# Fitting a minibinder to a strand edge on an exonuclease domain protein

An exposed β-strand poses a twofold chemical problem: its backbone needs hydrogen-bond partners, while the greasy side chains around it need cover from water. The site considered here, on an exonuclease domain-containing protein from *Plectus sambesii*, adds a border of charged residues. Nothing is measured in the laboratory: structures and outcomes alike are computed predictions.

The target, possibly one domain of the full protein: MAACVVPPVILLVYDFETTGLSTKTAEITQLTIMTVDEMNNRSYSAYFVPEAEISYMAAQITGLAVEIDEYGQQHLTKQGMRVPAVPPAVGMLEFVLFIEKVVAAAANDAMVLLVAHNGRRFDERFLVRYMQRFNIHTHPIWTR

The 64-residue starting minibinder: MKIKRKGGPYFEKDGIYIQVFKARNLNPDEEIELTEEELKVIDEILDKYLDKIIEKFEKFKKER

Structure prediction before any mutation:
Amino acid sequence: MAACVVPPVILLVYDFETTGLSTKTAEITQLTIMTVDEMNNRSYSAYFVPEAEISYMAAQITGLAVEIDEYGQQHLTKQGMRVPAVPPAVGMLEFVLFIEKVVAAAANDAMVLLVAHNGRRFDERFLVRYMQRFNIHTHPIWTR
Amino acid sequence: MKIKRKGGPYFEKDGIYIQVFKARNLNPDEEIELTEEELKVIDEILDKYLDKIIEKFEKFKKER
């Protein structure tokens, strides 16, 4: 006989591409997050425009560069071709909103499991830094 | 296996790292408490979906 009620669990896998390997100074260039469940196939992916220039060495390895268009707006190129990219603050907000959309289809007490490869040494450190950098962890959607 | 981190427990096995949050709180600086039953359910779900999780990571590599 079951003694307690356990909230639903939502599995999300995520991955960051970055300008380098330093979790303290490198910047996120791409974020991808998706559901694991085949019956609820949702994903979000975005390129971020880094706020710092991409070093020559990082650009040679990744093919990424930050350029300024004719309107004075920064954009990201990959292999010389412009990719759709957002400011990091926008991208982190959209990341949280994606999670909220997935969670809204479940009970309010759902547990959310964010899963990454090598995440303790890499992805989590970027996640924590960016959530703090843009005050995402204090966003009203997630603190009520 | 128990998962513990600042802002909530985590699970780590074979390079797979899992951060646990409550749906209403993504604050990485807050600790959460999980009952032993919740931990058991998390372990069971992870075992069930391990191959799917690996498949998604391989998909990330192909799209680069």
């Amino acid at each position: 006989m079951a003694a307690c009620v356990v909230p639903p669990v939502i599995l999300l896998v995520y991955d960051f591409e970055t300008t380098g390997l330093s979790t303290k100074t490198a910047e996120i260039t791409q974020l991808t997050i998706m559901t694991v469940d085949e019956m609820n196939n949702r994903s979000y992916s975005a390129y971020f425009v880094p706020e710092a220039e991409i070093s020559y060495m990082a650009a040679q390895i990744t093919g990424l560069a930050v350029e300024i268009d004719e309107y004075g707006q920064q954009h990201l190129t990959k292999q010389g071709m412009r990719v759709p990219a957002v400011p990091p603050a926008v991208g982190m907000l959209e990341f949280v909103l994606f999670i909220e959309k997935v969670v809204a289809a479940a009970a309010n007490d759902a547990m959310v499991l964010l899963v990454a490869h090598n995440g303790r040494r890499f992805d989590e450190r970027f996640l924590v830094r960016y959530m703090q950098r843009f005050n995402i962890h204090t966003h009203p959607i997630w603190t009520r | 296996m128990k998962i513990k981190r600042k802002g909530g427990p985590y699970f780590e096995k074979d390079g797979i790292y899992i951060q646990v949050f409550k749906a209403r709180n993504l604050n990485p600086d807050e600790e959460i408490e999980l009952t032993e039953e919740e931990l058991k359910v998390i372990d069971e779900i992870l075992d069930k979906y391990l191959d799917k999780i690996i498949e998604k990571f391989e998909k990330f590599k192909k799209e680069r």

The binder's second strand pairs with target Val112 to Ala116, and its helix lies across target Val9, Leu11, Val13 and Met34. Each step edits the best design so far. Edited residues belong to the binder, and the partners they touch belong to the target.

## Step 1: Y17F, F21Y, N25Q

Tyr17 hydrogen-bonds to target Glu124, Phe21 rests on Leu114, and Asn25 grazes Trp142. The edited design is predicted to bind about equally well and is not kept. Phe17 loses the hydroxyl's bond, while Tyr21 also reaches Met131. Both retain their backbone pairing, which may explain the tie.

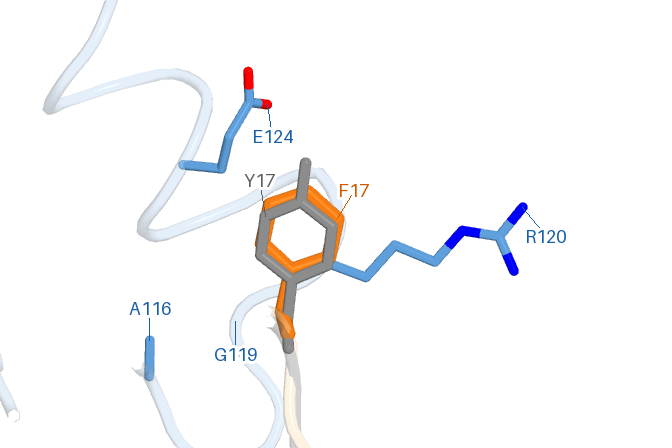
Y17F beside target Ala116, Gly119, Arg120 and Glu124, with the old side chain gray, the new one orange and the target's residues blue. In every panel, a dashed line is a polar contact in that particular model; the discussion ignores those that don't recur across predictions.

## Step 2: V20Y, R24M

Val20 sits on target Leu113, and Arg24 leans on Asn108. The variant shows reduced predicted binding and is dropped. Tyr20 adds Met111, and Met24 finds Leu114, Leu127, Met131 and Trp142, but the binder shifts and its Ala23 unpairs from target Ala110. The new hydrophobic contacts seem to come at the expense of strand alignment.

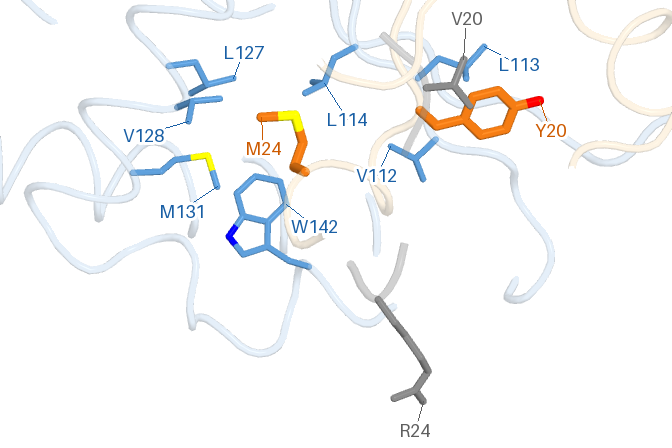
R24M and V20Y near target Leu113, Leu114, Met131 and Trp142, with the old binder overlaid on the new pose.

## Step 3: R24H, L26E, F57W

Arg24 touches target Asn108, Leu26 touches Trp142, and Phe57 covers Val13 and Val115 to His117. Against the best design so far, this set likely loses on predicted binding. The pose moves, His24 only brushes Arg144, and Glu26 has no stable partner, though Trp57 keeps the old contacts. Replacing the leucine's hydrophobic cover with a charge is one plausible cost.

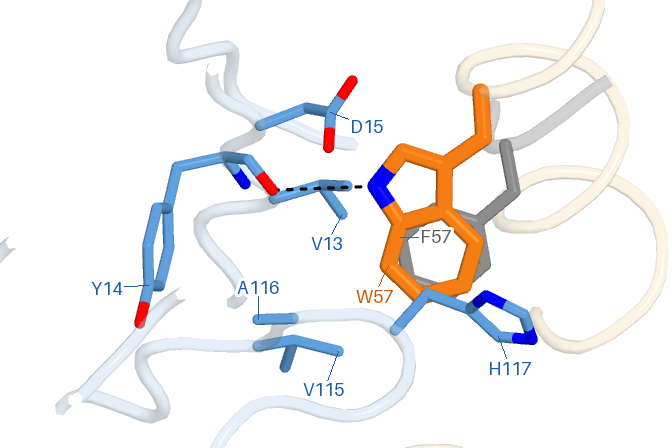
F57W among target Val13, Val115, Ala116 and His117.

## Step 4: P9N, Y10T

Pro9 has no lasting target contact, while Tyr10 lies against Arg120 and hydrogen-bonds to it. In the model, the pair seems favorable to binding, and both edits carry forward. Asn9 stays off the target, and Thr10 bonds to Glu124 instead. A short hydroxyl side chain may suit that carboxylate, although removing proline could also relax the backbone.

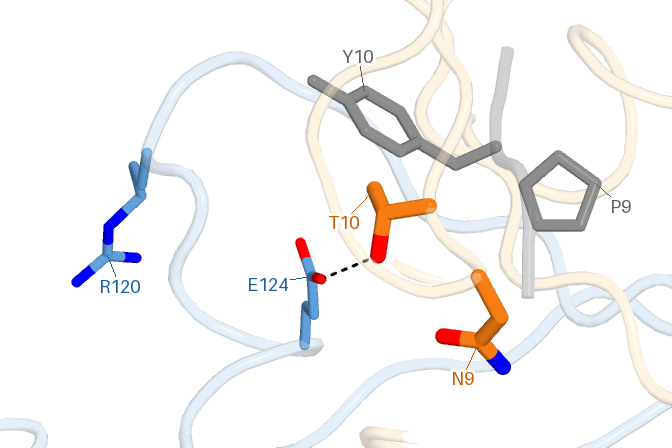
Y10T and P9N near target Arg120 and Glu124.

## Step 5: F21L, R24E, I45T

Phe21 contacts target Leu114, Arg24 now forms a salt bridge with Glu100, and Ile45 covers Val9 and Leu11. The predicted call is no real difference, so the edits are left behind. Leu21 and Thr45 keep the same partners, and Glu24 bonds through its backbone to Asn108 and Arg144. The salt bridge appears replaceable.

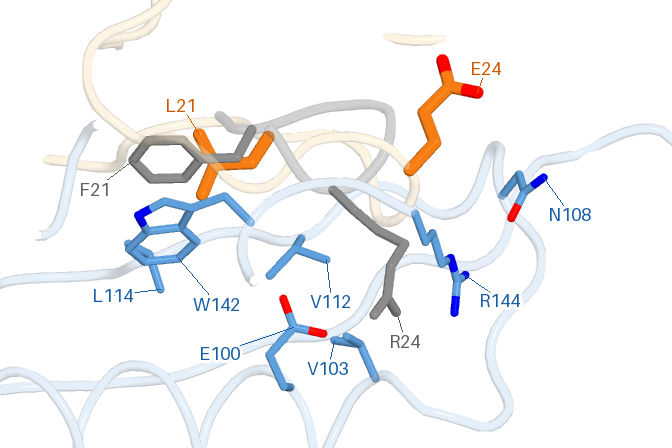
R24E and F21L near target Glu100, Asn108, Leu114 and Arg144.

## Step 6: I16L, F60Y

Ile16 skims target Val115 and Ala116, while Phe60 spans Val13 to Asp15, Thr32 and Met34. From what the model says, these edits likely have little effect on binding, and neither is kept. Leu16 settles on Val115 and His117, whereas Tyr60 holds only Asp15 and Thr32. Gain and loss may cancel.

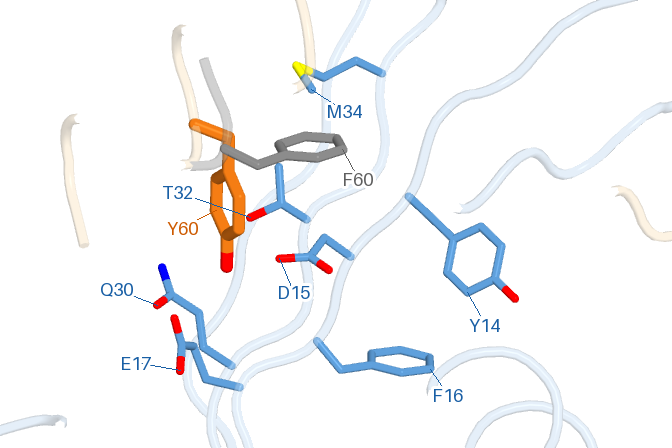
F60Y near target Tyr14, Asp15, Thr32 and Met34.

## Step 7: R24Q, E37K, F60L

Arg24 bridges to target Glu100, Glu37 hardly reaches Val6, and Phe60 covers the patch around Val13. This variant is an equally effective binder in the prediction, and the best design so far stands. Gln24 bonds to the Asn108 backbone, and Lys37 is unengaged. Leu60 covers most of the old patch, suggesting that a ring is optional there.

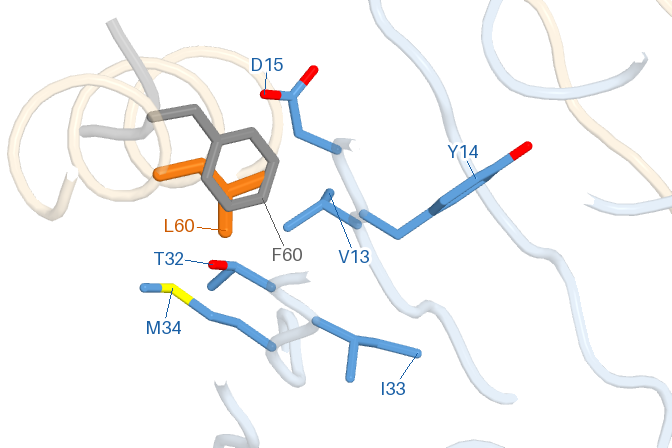
L60 of the F60L edit against target Val13, Tyr14, Thr32 and Met34.

## Step 8: I42M, K52T

Ile42 lies on target Met111 and Leu113, and Lys52 touches Val36 and pairs with the target's Glu38. The variant shows essentially unchanged predicted binding and is set aside. Met42 keeps Leu113, and Thr52 keeps Val36. The lost salt bridge probably contributes little, as is common where water competes for charges.

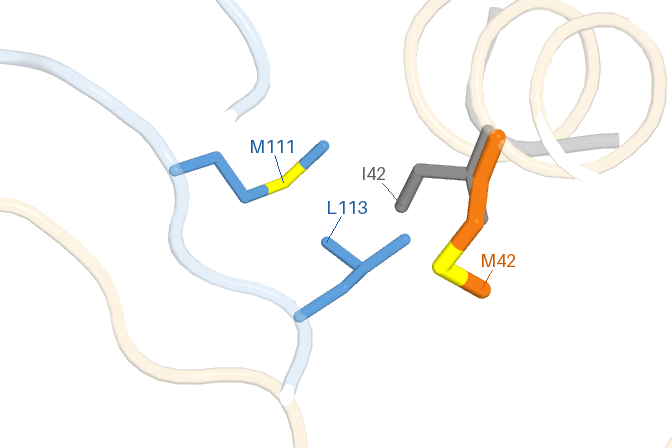
I42M beside target Met111 and Leu113.

## Step 9: Y17E, F60W

Tyr17 pairs with the target's Ala116 backbone and touches Asn118 and Arg121, while Phe60 occupies the Val13 patch. Against the best design so far, the pair likely loses on computed binding. Trp60 retains the ring's partners, but Glu17 gives up the Ala116 pairing and, despite bonding to the Arg120 backbone, lies close to Glu124. Repulsion between the carboxylates is a likely cause.

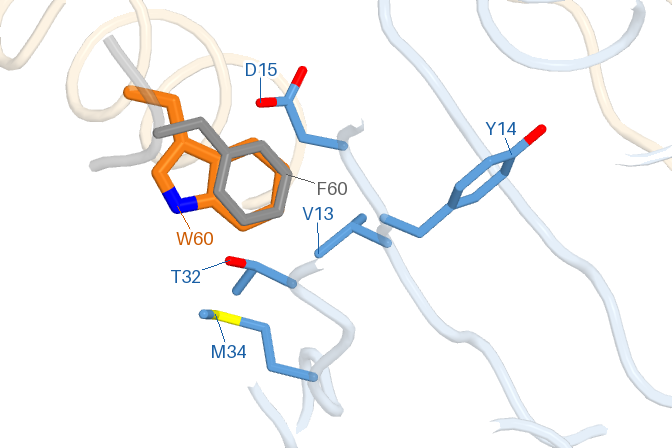
F60W against target Val13, Tyr14, Asp15, Thr32 and Met34.

## Step 10: E37I, E38I, F60E

Binder Glu37 grazes target Val6, binder Glu38 touches Val6 and Met111, and Phe60 covers the Val13 patch. In the model, these edits seem strongly unfavorable to binding and are discarded. The isoleucines contact Pro7 and Met111, but Glu60 retains only Met34. The pose shifts, and binder Tyr17 unpairs from target Ala116. A carboxylate probably suits this greasy patch poorly, especially with target Asp15 at its edge.

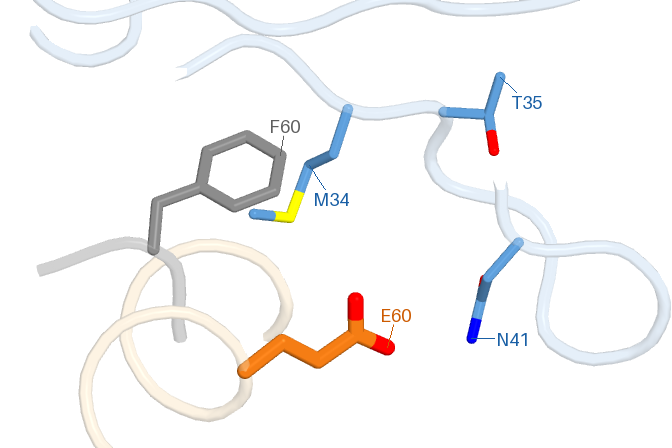
F60E near target Met34, Thr35 and Asn41, with the old binder superimposed on the new pose.

## Step 11: Y17F, I18A, V20I

Tyr17 pairs with target Ala116, and Ile18 and Val20 both rest on Leu113. The predicted call is worse, and the set is dropped. Phe17 keeps its pairing, Ile20 adds Met111, and Ala18 still touches Leu113. Because Y17F was tolerated in step 1, a reasonable suspect is alanine's thinner cover of the hydrophobic sheet.

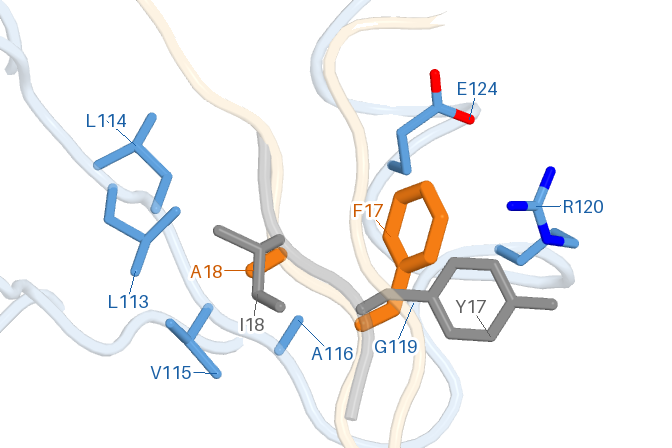
Y17F and I18A near target Leu113, Val115, Ala116 and Glu124.

## Step 12: Y17T, K22R

Tyr17 touches target Asn118 and Arg121 while pairing with Ala116, and Lys22 rests on Met111. From what the model says, the pair likely enhances binding, and both edits carry forward. Thr17 keeps the pairing, hydrogen-bonds to Asn118 and contacts Glu124. Arg22 bonds to the Asp109 backbone. Threonine's preference for strands and the new bonds at either end may together steady the sheet.

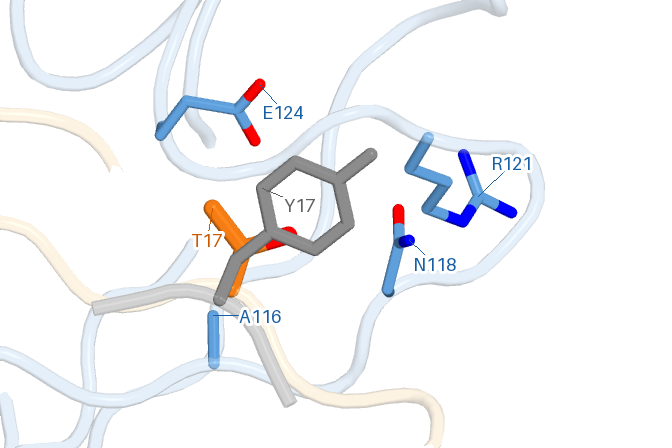
Y17T among target Ala116, Asn118, Arg121 and Glu124.

## Step 13: P28E, E37D

Pro28 nestles against target Val128, Met131 and His137, while Glu37 only skims Val6. This variant is predicted to be a much weaker binder and is discarded. Neither new residue holds a contact, and binder Thr17 and Arg22 lose their recently gained bonds. Since position 37 accepted lysine in step 7, losing proline's rigidity and nonpolar surface is the likelier cause.

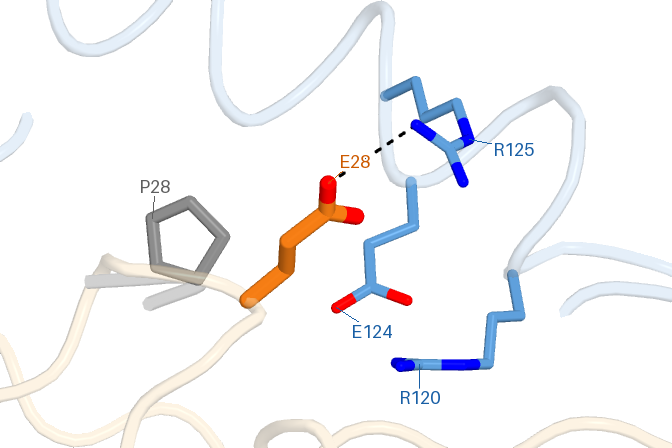
P28E near target Arg120, Glu124 and Arg125, with the old binder overlaid on the new pose.

## Step 14: Q19K, I53N

Gln19 pairs with target Leu114, hydrogen-bonds to Tyr14 and touches Glu124, and Ile53 rests on Val13. The variant shows reduced predicted binding and is not kept. Lys19 gains a salt bridge to Glu124, but Asn53 leaves Val13 and the pose shifts. The charge pair apparently cannot repay the lost packing or the cost of placing lysine beside Leu127.

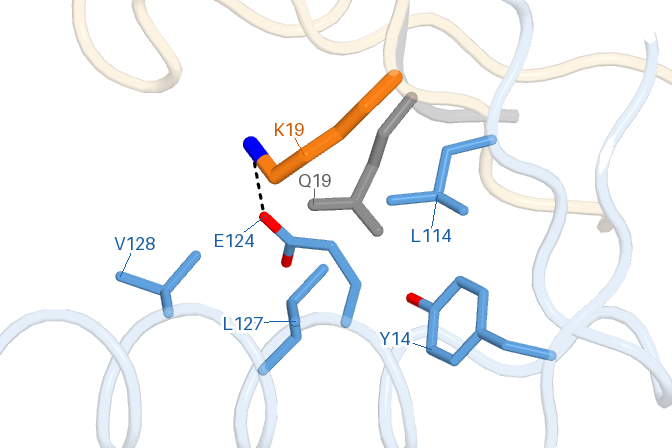
Q19K among target Tyr14, Leu114, Glu124 and Leu127.

## Step 15: V20Y, K59M

Val20 sits on target Leu113, and Lys59 lies along Met34. Against the best design so far, the pair likely loses on predicted binding by a wide margin. Met59 makes no steady contact, and Tyr20 again reaches Met111 as the binder shifts. The echo of step 2 suggests that tyrosine is too bulky here, though neither step tests it alone.

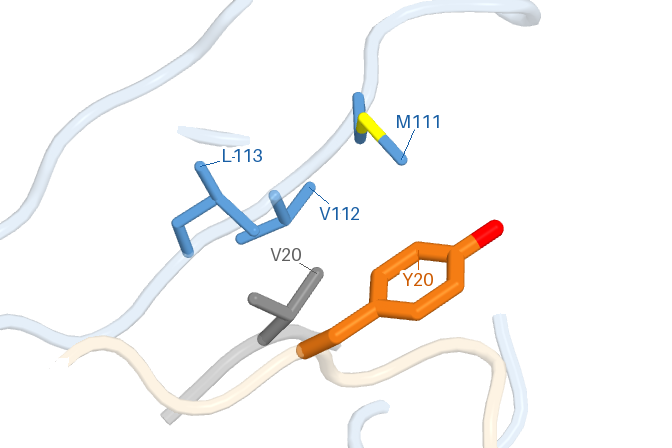
V20Y beside target Met111, Val112 and Leu113.

## Step 16: V20I, K52I

Val20 contacts target Leu113, and Lys52 contacts Val36 and the target's Glu38. In the model, the edits seem inconsequential for binding and are not adopted. Ile20 stays on Leu113, and Ile52 on Val36 without the salt bridge. Position 20 apparently accepts one extra carbon, which strengthens the case against I18A in step 11.

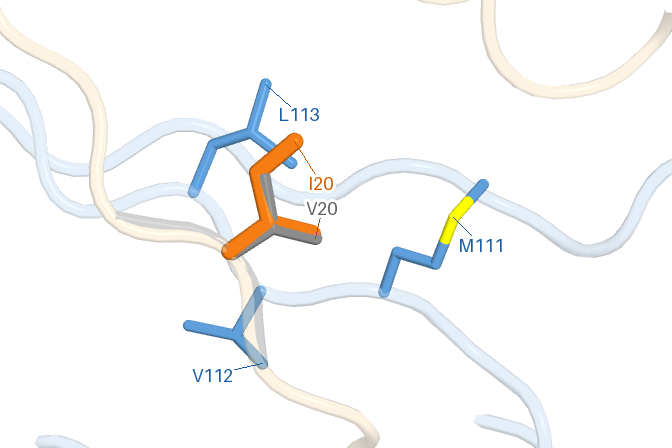
V20I beside target Met111, Val112 and Leu113.

## Step 17: T17F, A23M

Thr17 bonds to target Ala116 and Asn118, while Ala23 touches Val103 and pairs with Ala110. The predicted call is worse, and both edits are dropped. Met23 reaches Ile99, Ile141 and Trp142, but the backbone partners slip by two residues: Phe17 pairs with Asn118, and Met23 with Val112. Phenylalanine at 17 kept the register earlier, so methionine may be pulling the strand along.

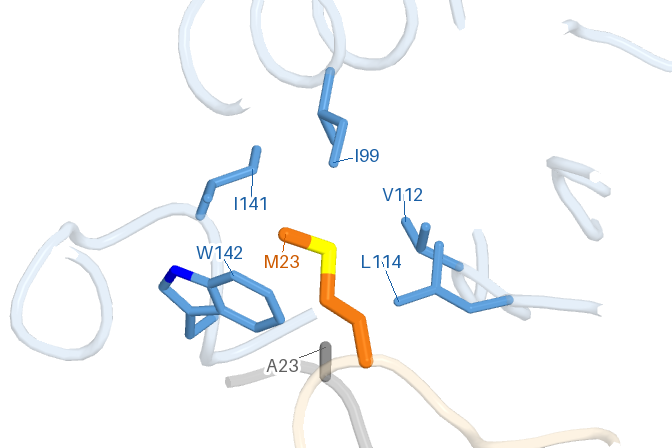
A23M near target Ile99, Val112, Ile141 and Trp142, with the old binder superimposed on the new pose.

## Step 18: K6I, I16L, Q19L

Lys6 has no stable target partner, Ile16 touches Val115, and Gln19 bonds to Tyr14 and pairs with Leu114. From what the model says, this set likely enhances binding, and all three edits are kept. Ile6 meets Arg121, Leu16 adds His117, and Leu19 keeps its pairing while reaching Leu127 and Val128. I16L brought no net gain in step 6, so Leu19's hydrophobic fit is an attractive explanation, though Ile6 may share the credit.

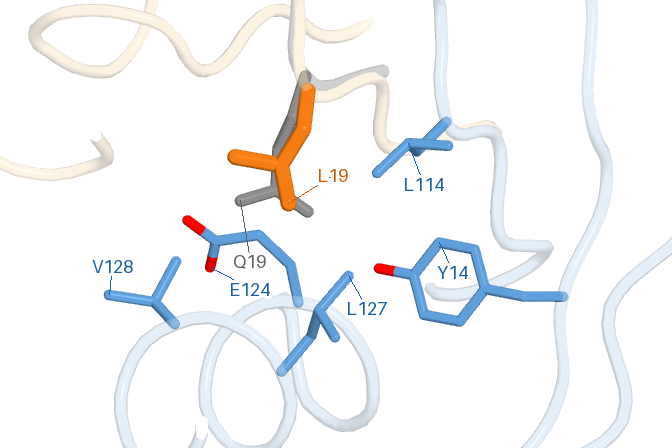
Q19L among target Tyr14, Leu114, Glu124, Leu127 and Val128.

## The resulting design

The best design overall carries K6I, P9N, Y10T, I16L, Y17T, Q19L and K22R. It is predicted to bind far better than the start, with a confidently modelled interface.

Its sequence: MKIKRIGGNTFEKDGLTILVFRARNLNPDEEIELTEEELKVIDEILDKYLDKIIEKFEKFKKER

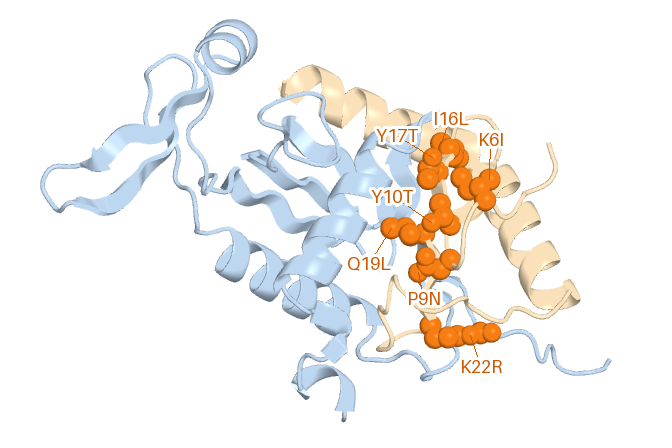
The whole final complex, with the target pale blue, the binder pale orange and the side chains that differ from the start as orange spheres.

## What this target wants from a binder

The predictions favor a strand held in register, with binder positions 15, 17, 19, 21 and 23 paired to target Asn118, Ala116, Leu114, Val112 and Ala110. They favor aliphatic side chains at binder positions 16, 18 and 19, valine or isoleucine at 20, and alanine at 23. Threonines at 10 and 17 suit the polar border near target Glu124, and Arg22 bonds to the target's backbone at the strand's other end.

Around this strand, they favor keeping binder Leu26 and Pro28 on the target's helical surface near Met131, and binder Ile53, Phe57 and a hydrophobic residue at 60 over target Val13. The salt bridges from binder positions 24 and 52 appear dispensable.

They disfavor acidic residues at binder positions 17, 26, 28 and 60, a shrunken side chain at 18, a polar one at 53, and bulk at 20 or 23. Because every step combines edits, each preference is an inference, but extra contacts repeatedly fail to improve predicted binding when they displace the strand.